Interviewer: The target is urease accessory protein UreE 1 from Pseudomonas syringae pv. tomato: MLILDRILGQASDPALADRLHDLSHAGQVETLSLSGSDIQRHRLRLASDRGTDCAIRLERHQQLRNGSVLMLDSQRAIVVQMQDQHYLDLLPRDSAAALELGYFAGNMHWAVRFAGDTLQIPLNGPEADYLERLAPMLADGRVRRA

The starting antibody Fv, numbered sequentially along each chain, is: VH: QVQLQESGPGLVKPSETLSLTCTVSGFSISDYDWHWVRQAPGKGLEWLGVIDDDGETNYNTPFTSRLTISVDTSKNQFSLKLSSVTAADTAVYYCARISSFALSHWGQGTLVTVSS VL: EIVLTQSPDFQSVTPKEKVTITCRASQSVVDNLHWYQQKPDQSPKLLIKHATELQSGIPSRFSGSGSGTDFTLTINSLEAEDAATYYCQQHSQYTLTFGQGTKLEIK

This is the structural model for those sequences.
């Protein structure tokens, strides 16, 4: 199990980009696919796209981002790739419903985002689990799926 | 000041379980990775395993069937259990903490002798 | 499993000499190679992390170099207190491994 305990830089960094490009042409760049919730963690285990078993062990001041380089030598690189995040889109009926929905989502610790009048909930598990928690607001029409 | 202190029986009979505790003072055990390392008399250092703050463990391959590392956050302690011991398990046992990717803090070590 | 092979196993040295100890890894550890000093009846003490980074409180006569598979610990002017056993250790992958050790004695 490979230990990845430092962020060496970003794939976009000029100092790294040419070297990563050369390794990529040689088929020597591996990717770790991380969800939005996983990218916030400092300790996790997952396999790369090549099946390399990796243990991420970062100190708490370090933050993973899309494109973070965790390993780089003459033979290979390992780079973080953020998964496409799926969202549940909710539209509140009015301003009062919007406040209730915002408070509820905050209380659930969901890392929501806003698009106009729509509140978007990142899905880190089955959609049905989120809909079950939202059932009272959906049933009485305070909130609807957009 | 950060200190690690090993404790437990210094003598264990063959086929029994070796049990050690590392008591941590000066910081919270929930913030780091905690290691056990041993050294047989006159021999080199041998890594046994690690436990992290989430309770995830990694053991040195020969020990996977005999070794258990656990943590007790309420007592700020982590422990080692090695089952079915033989004379080959006679060693000084160290607990250690990783900081900045290396074993930066070590206990003083405790000798455990496996003998009838 | 990554095997670390140190050289020499033992060296008898004169004070103020330059001393070089090597560590060879069976596969690349990049720079995830650390050096420890162990004096008789004492716990190991971290000297150098990531092949080259001197640990706080360690005398500047100690230095490290190398990357990939070949690493060197150097003591530029040996002092009597440096008589000890030195270990390299890799933290590139589980299982963590140590070299077999290099014992330095003073002539």
């Amino acid at each position: 199990m490979l230990i990845l305990d430092r962020i060496l830089g970003q794939a976009s960094d000029p100092a790294l980009a040419d070297r990563l490009h050369d390794l990529s042409h040689a088929g020597q760049v591996e990717t770790l696919s991380l969800s939005g919730s996983d990218i916030q963690r400092h300790r996790l285990r997952l396999a790369s796209d090549r099946g390399t078993d990796c243990a991420i062990r970062l100190e708490r001041h370090q933050q993973l981002r899309n494109g973070s380089v965790l390993m780089l030598d003459s033979q290979r690189a390992i780079v973080v790739q953020m998964q496409d995040q799926h969202y549940l889109d909710l539209l509140p009926r009015d301003s009062a419903a919007a406040l209730e929905l915002g408070y509820f989502a905050g209380n659930m610790h969901w890392a929501v985002r806003f698009a106009g009048d729509t509140l978007q909930i990142p899905l880190n598990g089955p959609e049905a689990d989120y809909l079950e928690r939202l059932a009272p607001m959906l049933a009485d029409g305070r909130v609807r799926r957009a | 000041q950060v200190q690690l202190q090993e404790s437990g029986p210094g003598l264990v009979k063959p086929s029994e379980t070796l049990s050690l505790t590392c008591t941590v003072s000066g910081f919270s055990i929930s913030d780091y990775d905690w290691h056990w390392v041993r050294q047989a008399p006159g021999k080199g250092l041998e890594w046994l395993g690690v436990i992290d703050d989430d309770g995830e463990t990694n053991y040195n391959t020969p020990f996977t069937s005999r070794l258990t590392i656990s943590v007790d956050t309420s007592k700020n302690q982590f422990s080692l259990k090695l089952s079915s011991v033989t004379a080959a398990d006679t060693a000084v046992y160290y607990c250690a903490r990783i900081s900045s990717f290396a074993l930066s803090h070590w206990g003083q070590g405790t000798l455990v002798t496996v003998s009838s | 499993e990554i095997v670390l092979t140190q050289s020499p196993d033992f060296q008898s040295v004169t004070p103020k000499e330059k001393v070089t100890i090597t560590c060879r890894a069976s596969q690349s550890v990049v720079d995830n190679l650390h050096w420890y000093q162990q004096k008789p009846d004492q716990s190991p003490k971290l000297l150098i992390k990531h092949a080259t980074e001197l640990q706080s409180g360690i005398p500047s006569r100690f230095s490290g170099s190398g990357s990939g598979t070949d690493f060197t610990l150097t003591i530029n002017s040996l002092e009597a207190e440096d008589a000890a056993t030195y270990y390299c250790q890799q933290h590139s992958q589980y299982t963590l491994t140590f070299g077999q050790g290099t014992k330095l004695e003073i002539k």

Designer: All structures and binding outcomes here are computed predictions, not assay results.

Interviewer: What does light-chain H91Y/Q93N/Y94V do?

Designer: H91 contacts target I3 and hydrogen-bonds to D5, Q93 grazes target residues 1–3, and Y94 covers target M1 and I3, pairing backbones with M1. Predicted binding is sharply reduced. No reliable pose emerges, so contacts cannot explain why.

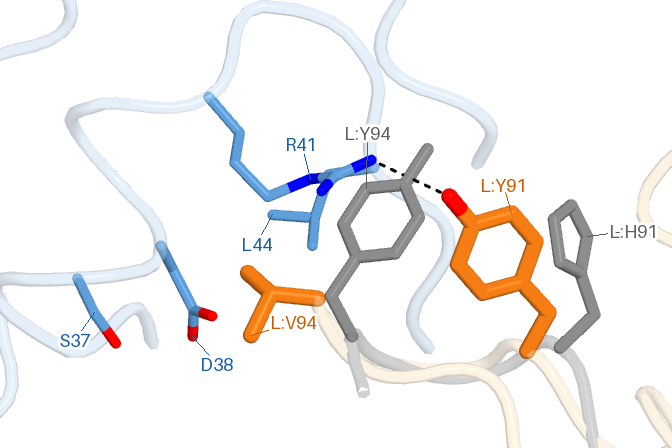
Light-chain H91Y/Y94V near target S37, D38, R41 and L44, with the old binder overlaid on the new pose (old side chains gray, new orange, target blue). Dashes in these pictures mark polar contacts in a single prediction; only those that persist from model to model count as bonds in the text.

Interviewer: And heavy-chain F101G?

Designer: F101, in CDR-H3, lies against target D5, R6 and E59. The design ranks better, becoming the current lead. Glycine only brushes D5, while light-chain H50 gains a hydrogen bond to R6. The ring may have crowded this charged patch.

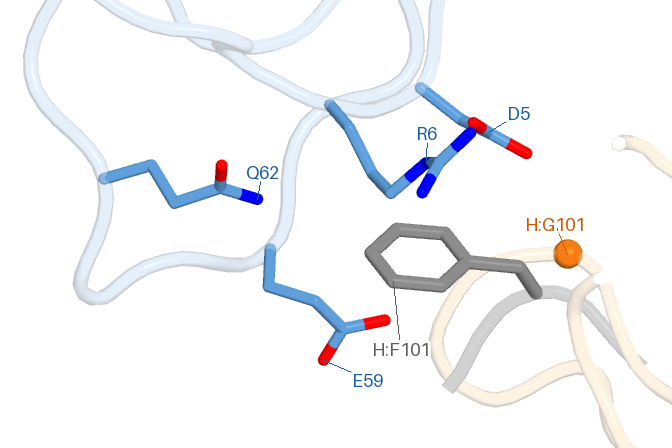
Heavy-chain F101G with target D5, R6 and E59.

Interviewer: Heavy-chain N58Y with light-chain S92N/Y94F/T95P?

Designer: N58 grazes target M1, S92 and Y94 pair backbones with target I3 and M1, and T95 lacks steady contact. The predicted effect is slightly positive, so all four carry forward. Both backbone bonds persist, Y58 rests against M1, and F94 also reaches target R57. Fuller aromatic packing may help, though no mutation is isolated.

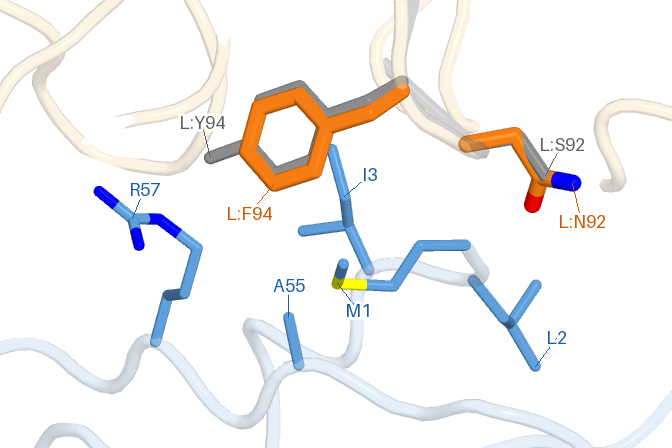
Light-chain S92N/Y94F with target M1, I3 and R57.

Interviewer: What about light-chain E53T/H91N/Q93S?

Designer: Only H91 has substantial contacts, with target I3 and D5. Predicted binding is unchanged, and the current lead stays. N91 loses the I3 packing but keeps the D5 hydrogen bond; gains elsewhere may compensate.

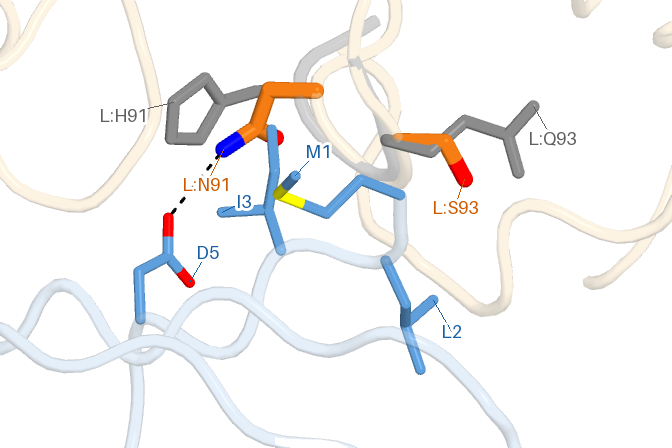
Light-chain H91N/Q93S with target I3 and D5.

Interviewer: Heavy-chain D31E/D52E/Y58V plus light-chain S28N?

Designer: D31 and D52 form salt bridges with target R60 and R57, Y58 covers target M1, and S28 skims target D73. This ranks worse. N28 hydrogen-bonds to D73, but E31 trades its bridge for a backbone bond, V58 scarcely reaches M1, and heavy-chain D33 loses R57. The losses probably outweigh the gains.

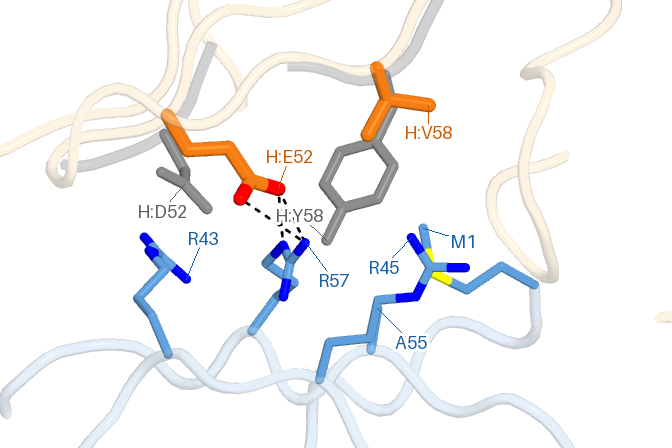
Heavy-chain D52E/Y58V with target M1, R43 and R57.

Interviewer: How does light-chain H91Y/Q93R/F94I fare?

Designer: H91 bonds to target D5, Q93 brushes the target's N-terminus, and F94 contacts target M1, I3 and R57. The calculation disfavors it. Y91 loses the D5 bond, I94 misses R57, and R93 approaches target R76, where like charges may repel. Any could contribute.

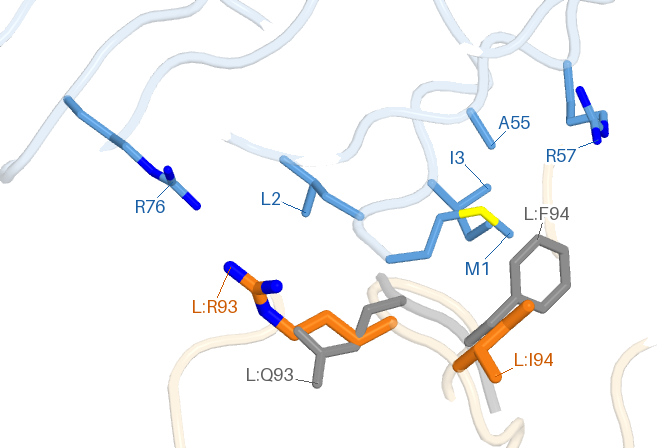
Light-chain Q93R/F94I with target L2, R57 and R76.

Interviewer: Heavy-chain D54E/E56V/Y58W with light-chain Q93Y?

Designer: D54 bridges to target R41, E56 lacks steady contact, and Y58 and, faintly, Q93 meet target M1. The ranking holds level. E54 keeps the bridge, while W58 and Y93 pack against target R45 and L2, perhaps offset by heavy-chain D31 losing target R60. Nothing carries forward.

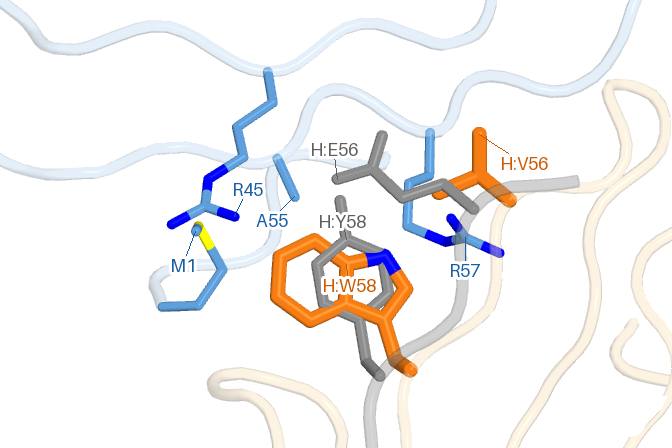
Heavy-chain E56V/Y58W with target M1 and R45.

Interviewer: Heavy-chain D52E/S99R/G101H with light-chain H91R?

Designer: D52 pairs with target R57, S99 and G101 graze target E59 and D5, and H91 bonds to D5. Predicted binding is reduced. H101 and R91 both engage D5, but heavy-chain D31 and D33 lose bridges, and heavy-chain S100 loses its backbone bond to E59. Added bulk may displace CDR-H3.

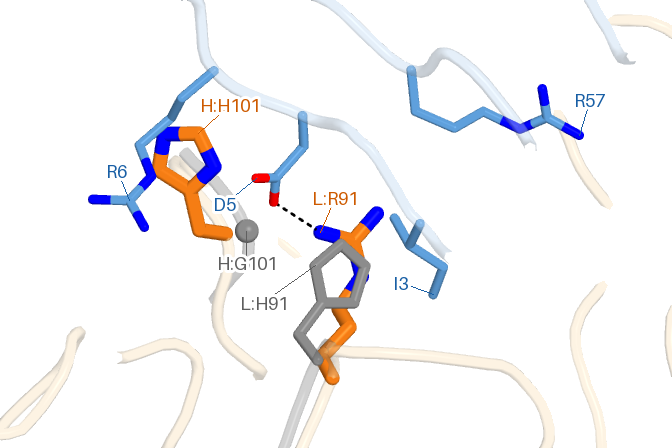
Light-chain H91R and heavy-chain G101H with target I3, D5 and R6.

Interviewer: Heavy-chain E56D/Y58N and light-chain E53T/F94Y?

Designer: Neither glutamate has a steady partner; both rings touch target M1. The design ranks about equally and is not kept. N58 hardly reaches M1 and Y94 misses target R57, but new heavy-chain contacts with target R43 and R60 may compensate.

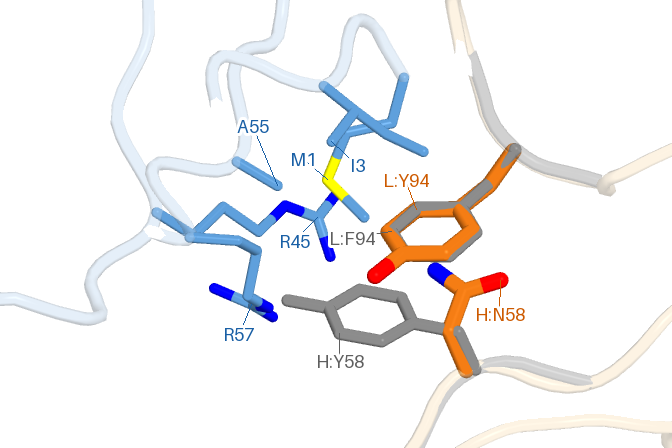
Light-chain F94Y and heavy-chain Y58N with target M1, I3 and R57.

Interviewer: Heavy-chain E56D/I98Q with light-chain Q93S/F94L?

Designer: Only F94 engages firmly, at target M1, I3 and R57. The predicted effect is negative. L94 loses R57, suggesting the ring matters, although polar Q98 could also unsettle CDR-H3 without touching the target.

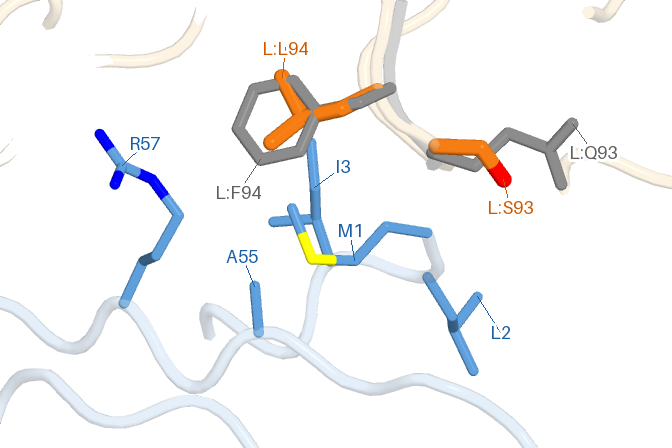
Light-chain Q93S/F94L with target M1, I3 and R57.

Interviewer: Light-chain V30N alone?

Designer: V30, in CDR-L1, rests against target D73. Predicted binding is unchanged, so valine stays. Asparagine makes the same contact, suggesting this spot tolerates polarity.

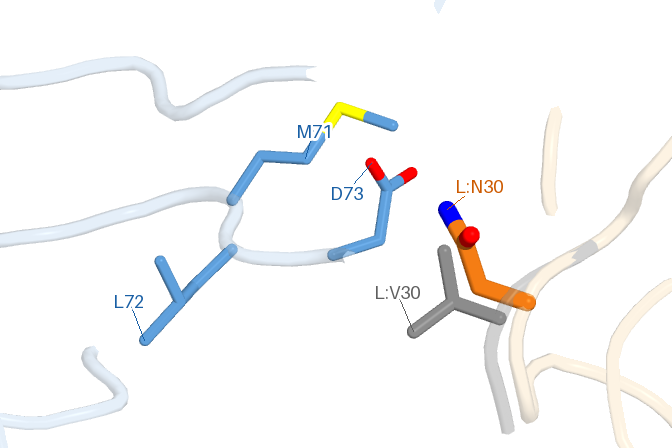
Light-chain V30N with target M71, L72 and D73.

Interviewer: And light-chain Q93N?

Designer: Q93 skims target M1, L2 and I3. The calculation has no preference, and the current lead stands. N93 settles against M1, perhaps balancing packing lost by light-chain V30 and H91.

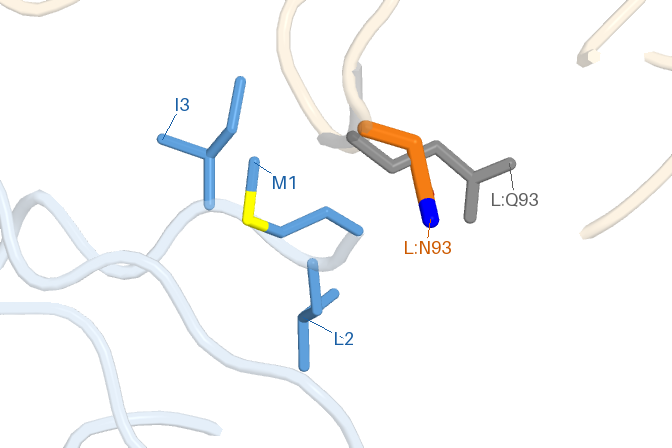
Light-chain Q93N with target M1, L2 and I3.

Interviewer: Heavy-chain D54E with light-chain N32K/Q93M?

Designer: D54 bridges to target R41, N32 hydrogen-bonds to target R6, and Q93 makes only glancing contact. Predicted binding is slightly improved, making this the current lead. K32 forms a salt bridge with target D5 and bonds to target I3's backbone, M93 lies against target M1 and L2, and E54 adds packing with target R43. Charge pairing and nonpolar contact may both contribute.

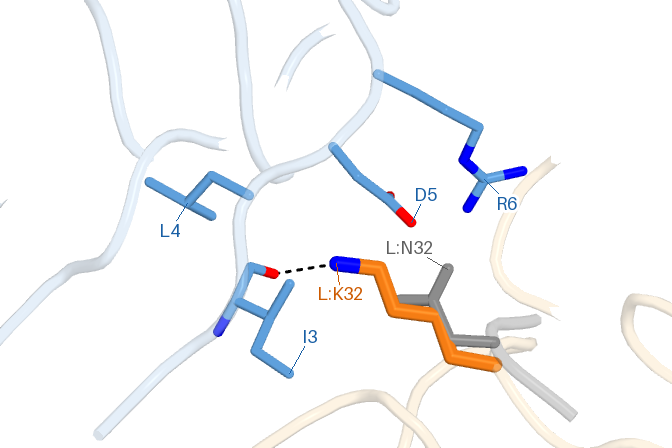
Light-chain N32K with target I3, D5 and R6.

Interviewer: Light-chain F94Y by itself?

Designer: F94 touches target M1, I3 and R57. The predicted effect is neutral, so phenylalanine stays. Tyrosine keeps the backbone bond and exchanges R57 for target A55, suggesting that a ring matters more than reaching R57.

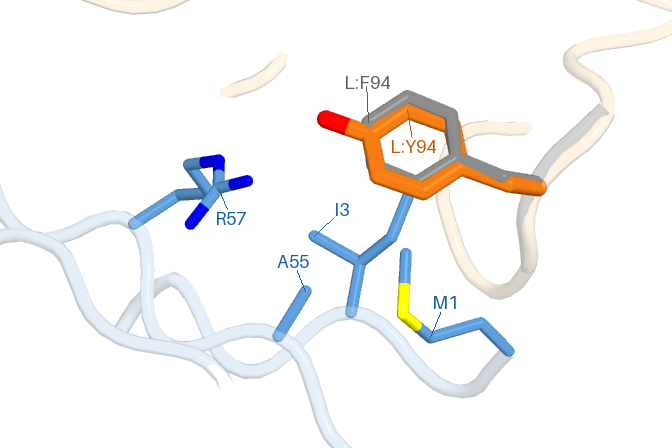
Light-chain F94Y with target M1, I3, A55 and R57.

Interviewer: Light-chain V30Q/D31N/F94I?

Designer: V30 touches target D73, D31 bridges to target R6, and F94 covers target M1, I3 and R57. It ranks worse. Q30 shifts to target M71, neutral N31 loses its partner, and I94 misses R57. The lost charge or ring could be responsible.

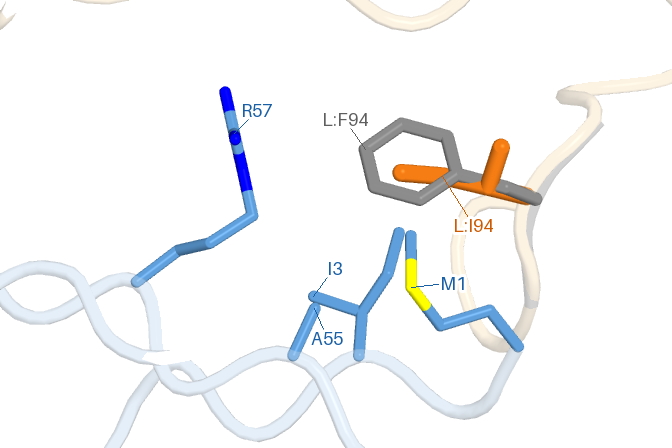
Light-chain F94I with target M1, I3 and R57.

Interviewer: Which design ranks best overall?

Designer: The one carrying heavy-chain D54E/N58Y/F101G and light-chain N32K/S92N/Q93M/Y94F/T95P. It ranks far better than the start, with a moderately confident predicted interface: VH: QVQLQESGPGLVKPSETLSLTCTVSGFSISDYDWHWVRQAPGKGLEWLGVIDDEGETYYNTPFTSRLTISVDTSKNQFSLKLSSVTAADTAVYYCARISSGALSHWGQGTLVTVSS VL: EIVLTQSPDFQSVTPKEKVTITCRASQSVVDKLHWYQQKPDQSPKLLIKHATELQSGIPSRFSGSGSGTDFTLTINSLEAEDAATYYCQQHNMFPLTFGQGTKLEIK

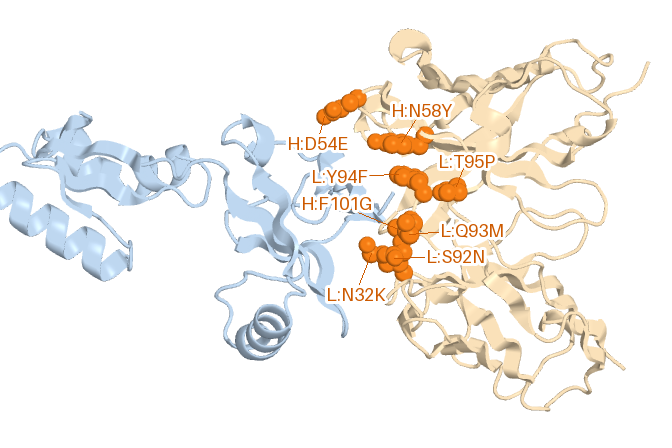
The final complex, target pale blue and binder pale orange, with mutated side chains as orange spheres.

Interviewer: What does this target want from a binder?

Designer: The predictions favor acidic heavy-chain residues 33, 52, 53 and 54 facing target R41, R43, R57 and R60. Light-chain D31 complements target R6, while light-chain K32 and a compact hydrogen-bonding residue at 91 serve target D5. Light-chain 92 and 94 pair backbones with the target's N-terminus, whose nonpolar side chains meet light-chain M93, a ring at light-chain 94, and heavy-chain Y58. Glycine at heavy-chain 101 is the only gain isolated by a single mutation.

The calculations argue against bulk at heavy-chain 101. They also disfavor designs with aliphatic residues at light-chain 94, tyrosine or arginine at light-chain 91, light-chain D31N or heavy-chain D52E, though these appear only alongside other mutations, so their individual costs are uncertain.